# Designing a minibinder for a CENP-V/GFA domain-containing protein

The target is a CENP-V/GFA domain-containing protein.

Target sequence: MTTGVISGRCYCGDTAYEYTGKVFLHAQCHCRECQYYSGGGPNYFMLGAQSEFRFTRGEPRDFTRPDLDQPVHRQFCPTCMTSLVTLLDNGTVVMKAGTLDDPSDYAGPQAAIYMCDTNFYQTVPDGVPTFDKLPPRG

Starting binder: GRERILRIVEELARRAGEEDPEEAAEDQADAMYFHMDDEEEIEEWAQEYLEEQSPTSFIRLAIAVIFKGNEDRRV

Predicted structure:
Amino acid sequence: MTTGVISGRCYCGDTAYEYTGKVFLHAQCHCRECQYYSGGGPNYFMLGAQSEFRFTRGEPRDFTRPDLDQPVHRQFCPTCMTSLVTLLDNGTVVMKAGTLDDPSDYAGPQAAIYMCDTNFYQTVPDGVPTFDKLPPRG
Amino acid sequence: GRERILRIVEELARRAGEEDPEEAAEDQADAMYFHMDDEEEIEEWAQEYLEEQSPTSFIRLAIAVIFKGNEDRRV
Repeated sequence: MTTGVISGRCYCGDTAYEYTGKVFLHAQCHCRECQYYSGGGPNYFMLGAQSEFRFTRGEPRDFTRPDLDQPVHRQFCPTCMTSLVTLLDNGTVVMKAGTLDDPSDYAGPQAAIYMCDTNFYQTVPDGVPTFDKLPPRG
Repeated sequence: GRERILRIVEELARRAGEEDPEEAAEDQADAMYFHMDDEEEIEEWAQEYLEEQSPTSFIRLAIAVIFKGNEDRRV
């Protein structure tokens, strides 16, 4: 895997992005929020630095849950509703594998998180460590 | 310092079966320094995971660092 440019876009092409940094984590998340945005599957995602991420076409619409204290920023194409990324308050961006221009830029999960919410039809590749939520420190 | 952190993380990567432990350690160390600003704390975290002697320590350390400060964080 080289450090070339990673790019992605929504289904209709109106909203697109590029990422030029290192990918910190390739994983899959089974939490209920991810299931809503993935249509019943886990969120297959890559984590990176927001400082190395930019939208190159269009402007995403931003959604935050008003009933949560520290909601993540979920960004999606306002035309076709493709969920593209999540922005976290610690400077990371969550890029959804389904939006990648080259799907092989997603290396496959190094971990599966929030398995406490998994369903019988969701799978984790053999050998991938699983965790009920985020693994605790220590 | 960074040299000791790299040695520790390379061992964790080796335990995890990483194809290229040295490269994986460089990448994880870069991520640790991105998310943490106290080198002494970084070294303490790495040492704690080294002492677990577990094949999952590498990925658990990576996740703990990325989500430091909010253990219920969503993606």

All structures and binding outcomes here are computed predictions, not measurements.

## 1. W45R/R74F

Would W45R/R74F strengthen the binder's modelled grip on the target?

Prediction: No, it weakens the grip greatly. In binder helix 3, W45 lies against target R137, where an arginine brings like charges together. In the binder's tail, F74 keeps target E33 but trades Y114 for C31, and neighbouring backbone hydrogen bonds to Y114 vanish. Either repulsion or a disturbed tail could be responsible.

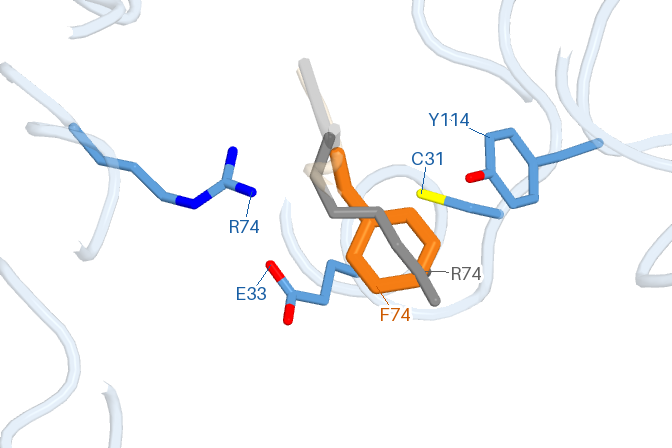
Binder R74F, old side chain gray and new orange, with target C31, E33, R74 and Y114 in blue. Only one of the repeated predictions is pictured each time, with dashes for its possible hydrogen bonds; the text follows the consensus of the predictions, so the two can differ.

## 2. G69D/E71P

Would the G69D/E71P variant be expected to lose grip?

Prediction: No, its grip tightens greatly, and it becomes the parent sequence. Binder loop position 69 makes no lasting contact, and 71 only grazes target Y114 and L134, before and after. Proline may stiffen the loop and help indirectly: binder R60, I63 and A64 gain contacts with target G138, L134 and R137, respectively.

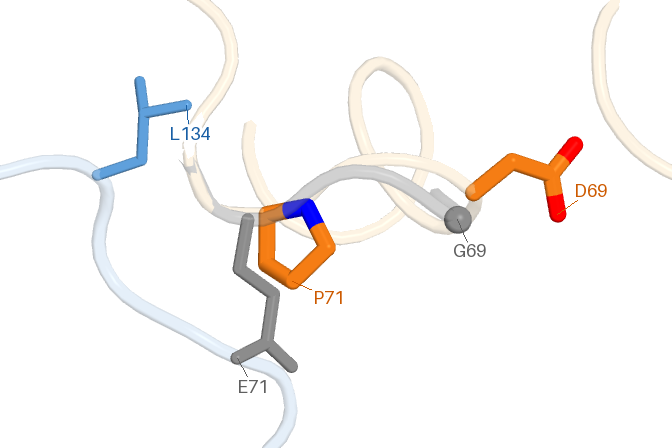
Binder G69D/E71P with target L134.

## 3. W45D/N70T

Does W45D/N70T weaken or strengthen predicted binding?

Prediction: It weakens binding sharply. Binder D45 forms a salt bridge with target R137, while loop residue T70, like the asparagine before it, only brushes the target. Both charges have now fared poorly at binder position 45, suggesting that R137 prefers tryptophan's broad ring, though neither edit comes alone.

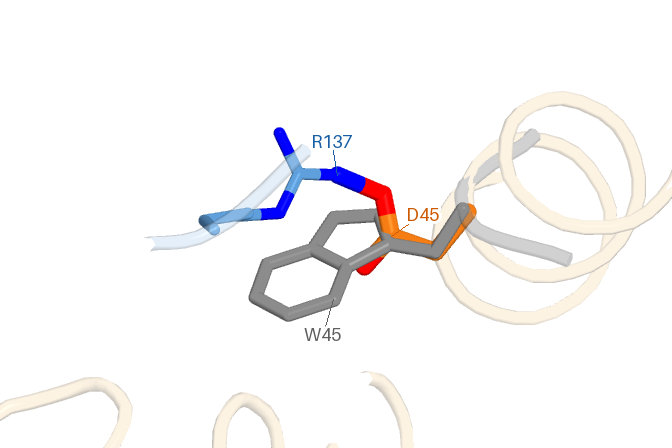
Binder W45D with target R137.

## 4. E23F/R60Y

Judge the E23F/R60Y variant: does computed binding drop?

Prediction: Yes, it drops steeply. In binder helix 4, R60 rests on target F131 and P135 and hydrogen-bonds to the G138 backbone. Tyrosine keeps only F131, perhaps for lack of arginine's flexible reach. In helix 2, E23F gives up a faint contact with target M1.

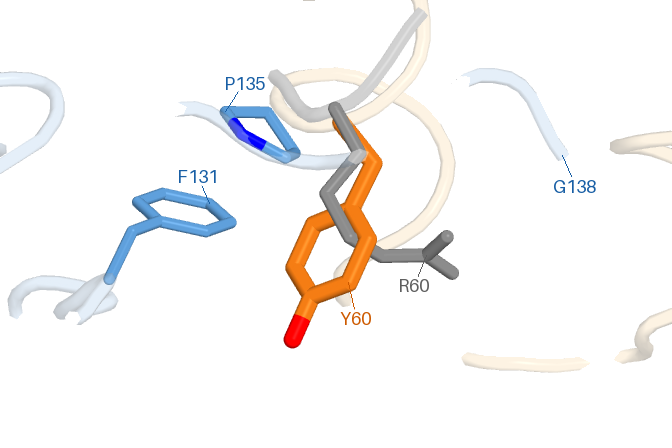
Binder R60Y with target F131, P135 and G138.

## 5. E26K/D27H

Would E26K/D27H strengthen the modelled grip?

Prediction: No, it weakens the grip greatly. In binder helix 2, D27H exchanges a salt bridge with target K22 for a hydrogen bond to the V23 backbone, and E26K loses a glancing contact with K22. Removing negative charge beside this lysine is a plausible cause.

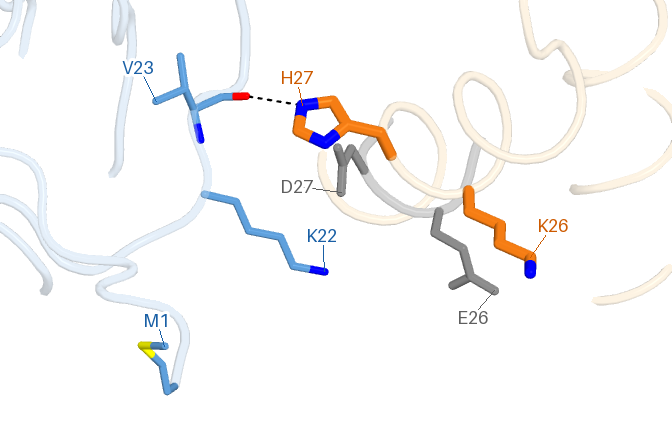
Binder E26K/D27H with target M1, K22 and V23.

## 6. E44P/I66F

Would the E44P/I66F variant be expected to lose grip?

Prediction: Yes, its grip loosens greatly. In binder helix 4, F66 retains target F24 and L47 but swaps L25 for T92. Binder E44 hardly meets target R137, so little direct contact is lost there, but proline may distort helix 3.

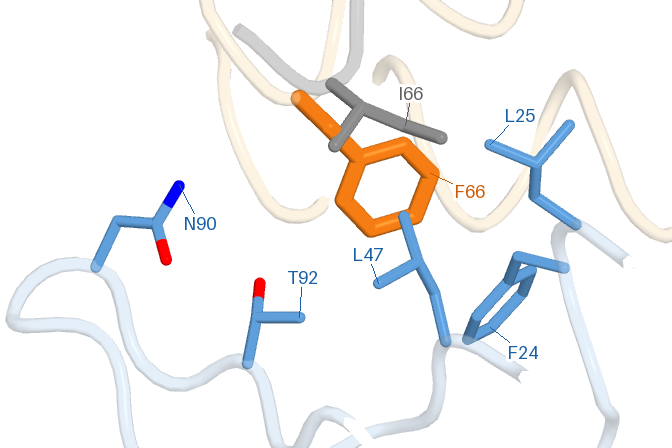
Binder I66F with target F24, L25, L47, N90 and T92.

## 7. E44K/I66M

Does E44K/I66M weaken or strengthen predicted binding?

Prediction: It weakens binding sharply. Binder M66 keeps isoleucine's target partners, and K44 makes no lasting contact, so the edited sites explain little. Elsewhere, binder R60 and R73 lose hydrogen bonds to the target backbone, which may contribute.

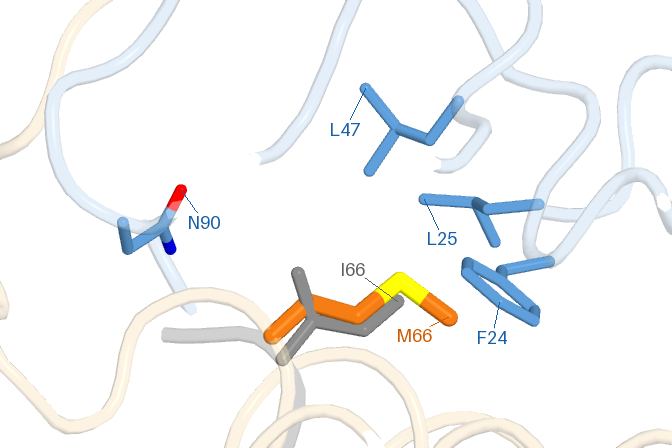
Binder I66M with target F24, L25, L47 and N90.

## 8. F67W/V75K

Judge the F67W/V75K variant: does computed binding drop?

Prediction: Yes, it drops. In binder helix 4, W67 keeps target L134 and adds L25, L47 and L88. However, the binder's terminal V75 nestles against target C29, F45 and V94, and lysine leaves that site. A charged side chain probably suits this hydrophobic patch poorly.

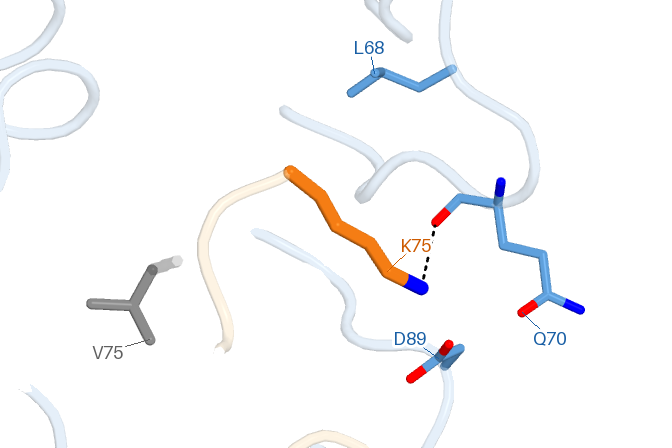
Binder V75K, with the old binder overlaid on the new pose, and target L68, Q70 and D89.

## 9. A31M/R73A

Would A31M/R73A strengthen the modelled grip?

Prediction: Yes, it strengthens binding, and both edits join the parent sequence. In binder helix 2, M31 meets target F24 as alanine does, perhaps covering the ring more fully. In the tail, R73A sheds contacts with target Q70, V72, L88 and D89 but keeps its backbone hydrogen bond to Y114. The arginine side chain seems dispensable, though neither edit can be credited alone.

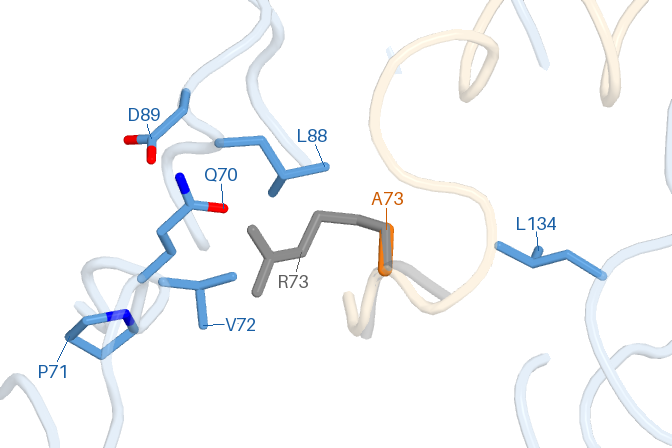
Binder R73A with target Q70, V72, L88 and D89.

## 10. D30Y/A73W

Would the D30Y/A73W variant be expected to lose grip?

Prediction: Yes, its grip loosens. In binder helix 2, Y30 reaches target F24 but forfeits aspartate's salt bridge to K22. Binder W73 touches target Q70, V72, L88, D89 and N90, yet the tail's backbone hydrogen bonds to Y114 disappear. The lost polar interactions may outweigh the added packing.

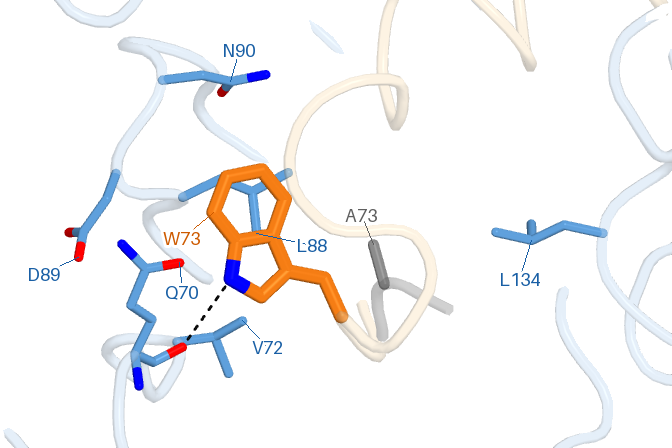
Binder A73W with target Q70, V72, L88, D89 and N90.

## 11. I59T/A73S

Does I59T/A73S weaken or strengthen predicted binding?

Prediction: It weakens binding. In binder helix 4, I59 spans target L25, Q110 and P129, whereas the smaller, polar threonine reaches only Q110. Binder S73 preserves the backbone bond to target Y114, so lost hydrophobic packing is the likelier explanation.

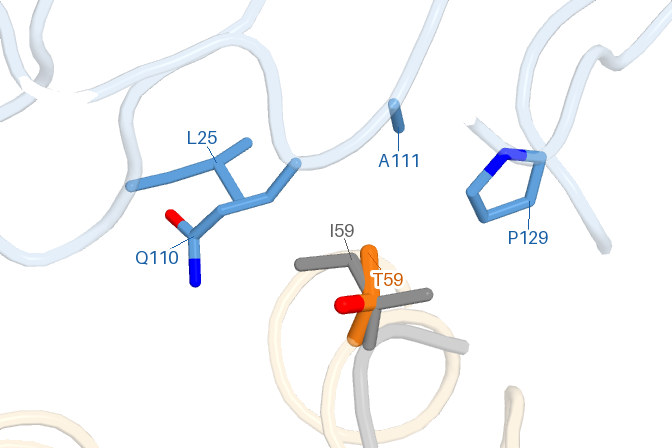
Binder I59T with target L25, Q110, A111 and P129.

## 12. D72E/R74V

Judge the D72E/R74V variant: does computed binding drop?

Prediction: Yes, it drops steeply. In the binder's tail, E72 keeps the backbone bond to target Y114, but R74V abandons target E33 and Y114 for V72. A long, positive side chain plausibly suits that acidic and aromatic pair better than valine does.

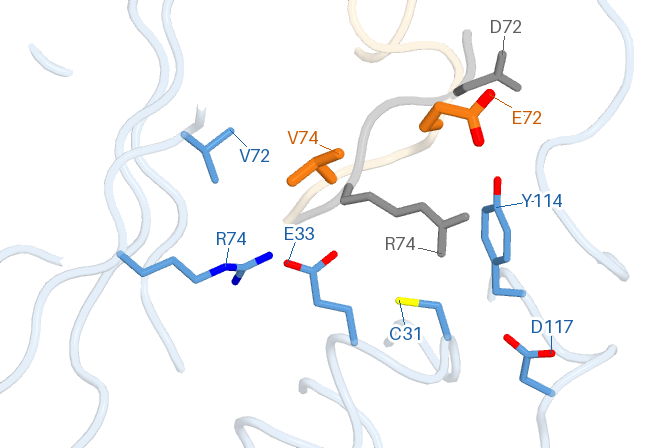
Binder D72E/R74V with target E33, V72 and Y114.

## 13. Y49F/R60A

Would Y49F/R60A strengthen the modelled grip?

Prediction: No, it weakens the grip. In binder helix 3, F49 lies against target R137 and G138 but lacks the hydroxyl for tyrosine's hydrogen bond to the G138 backbone. Binder A60 still touches target F131 and P135, with less surface to offer. Either change could matter.

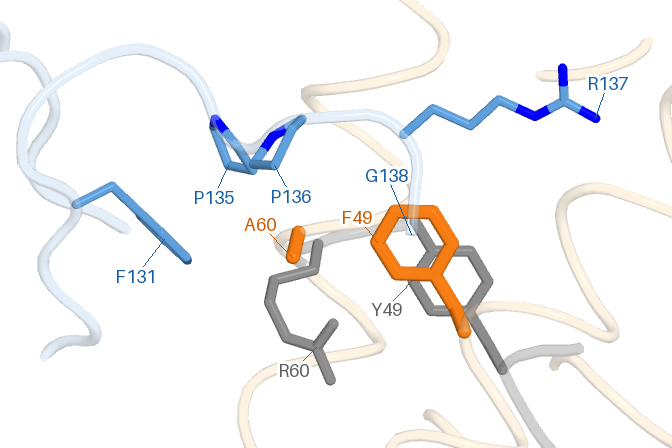
Binder Y49F/R60A with target F131, P135, R137 and G138.

## 14. I63W/V75F

Would the I63W/V75F variant be expected to lose grip?

Prediction: Yes, its grip loosens greatly. In binder helix 4, W63 keeps target L25, L134 and P135 and adds A27, F45 and I113. Binder F75 trades target C29 for L88. The contacts alone do not explain the decline, though large rings may fit these sites awkwardly.

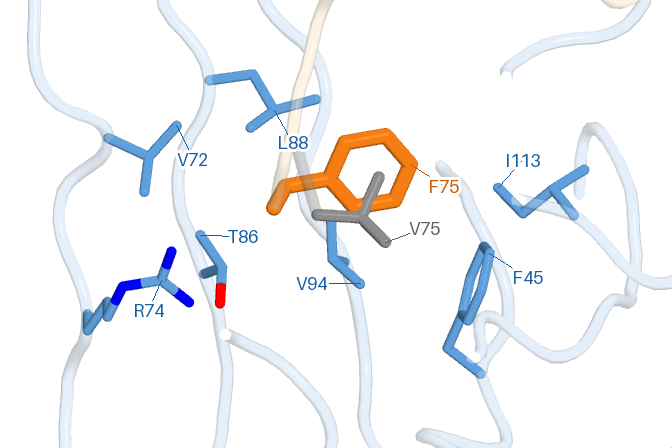
Binder V75F with target F45, L88 and V94.

## 15. R60E/R74L

Does R60E/R74L weaken or strengthen predicted binding?

Prediction: It weakens binding. Binder E60 stays against target F131 and P135 despite the reversed charge. Binder L74, like valine earlier, leaves target E33 and Y114 for V72, again suggesting that a hydrophobic side chain replaces this arginine poorly.

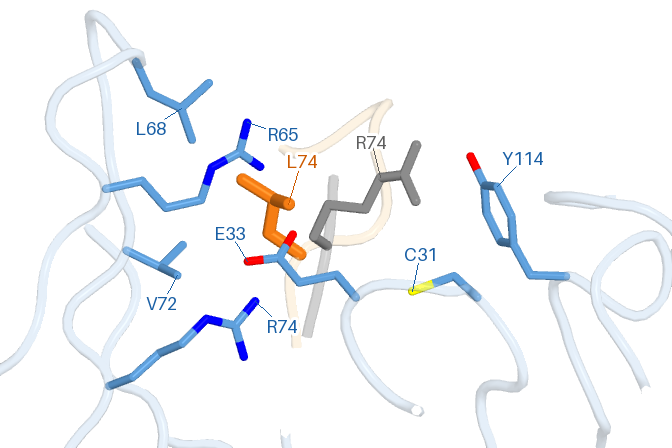
Binder R74L with target E33, V72 and Y114.

## 16. F34R/P71E

Judge the F34R/P71E variant: does computed binding drop?

Prediction: Yes, it drops. In binder helix 2, R34 keeps target F24 and A49 and gains a salt bridge to E52, while binder D30 loses its bridge to target K22. Binder position 71 still only skims the target. Placing charge on a hydrophobic surface or removing proline's stiffness could each be costly.

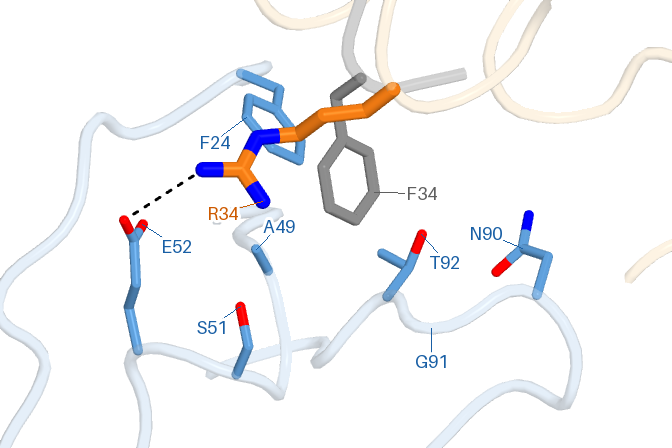
Binder F34R with target F24, A49 and E52.

## 17. M31I/I63F

Would M31I/I63F strengthen the modelled grip?

Prediction: No, it weakens the grip. Binder I31 still meets target F24, and binder F63 adds target A111 and I113 to its existing partners. The contacts give no clear cause, but the result echoes the earlier variant with a ring at 63.

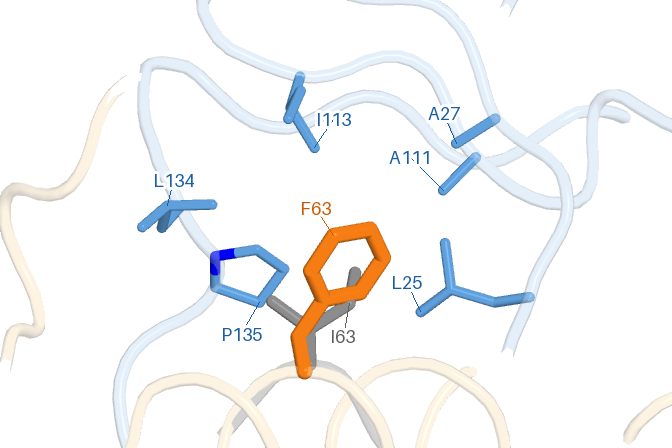
Binder I63F with target L25, A111, I113, L134 and P135.

## What the predictions favor

The best design is A31M/G69D/E71P/R73A, from variants 2 and 9. It is predicted to bind far better than the start, with a confidently modelled interface.

Final binder: GRERILRIVEELARRAGEEDPEEAAEDQADMMYFHMDDEEEIEEWAQEYLEEQSPTSFIRLAIAVIFKDNPDARV

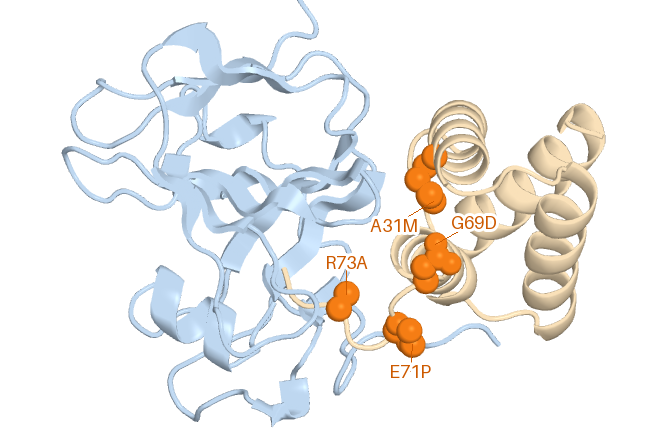
The final complex, target pale blue and binder pale orange, with side chains changed from the start as orange spheres.

Because the edits come in pairs, preferences at single positions are inferences. In binder helix 4, the predictions favor isoleucines at 59, 63 and 66 around target L25, and a long R60 against target F131 and P135. In helix 2, they favor hydrophobic M31 and F34 on target F24, with acidic D27 and D30 beside target K22. In helix 3, they favor an aromatic W45 against target R137, which also pairs with binder E48, and Y49's hydrogen bond to target G138.

The favored binder tail has proline at 71, a small alanine at 73 and backbone hydrogen bonds to target Y114. Its R74 lies against target E33 and Y114, and its compact V75 sits on target C29, F45 and V94.

The predictions discourage charge at binder positions 34, 45 and 75, rings at 63 and 75, hydrophobic replacements at 74, and removal of the acids facing target K22. They generally favor preserving these interactions over adding contacts with bulkier side chains.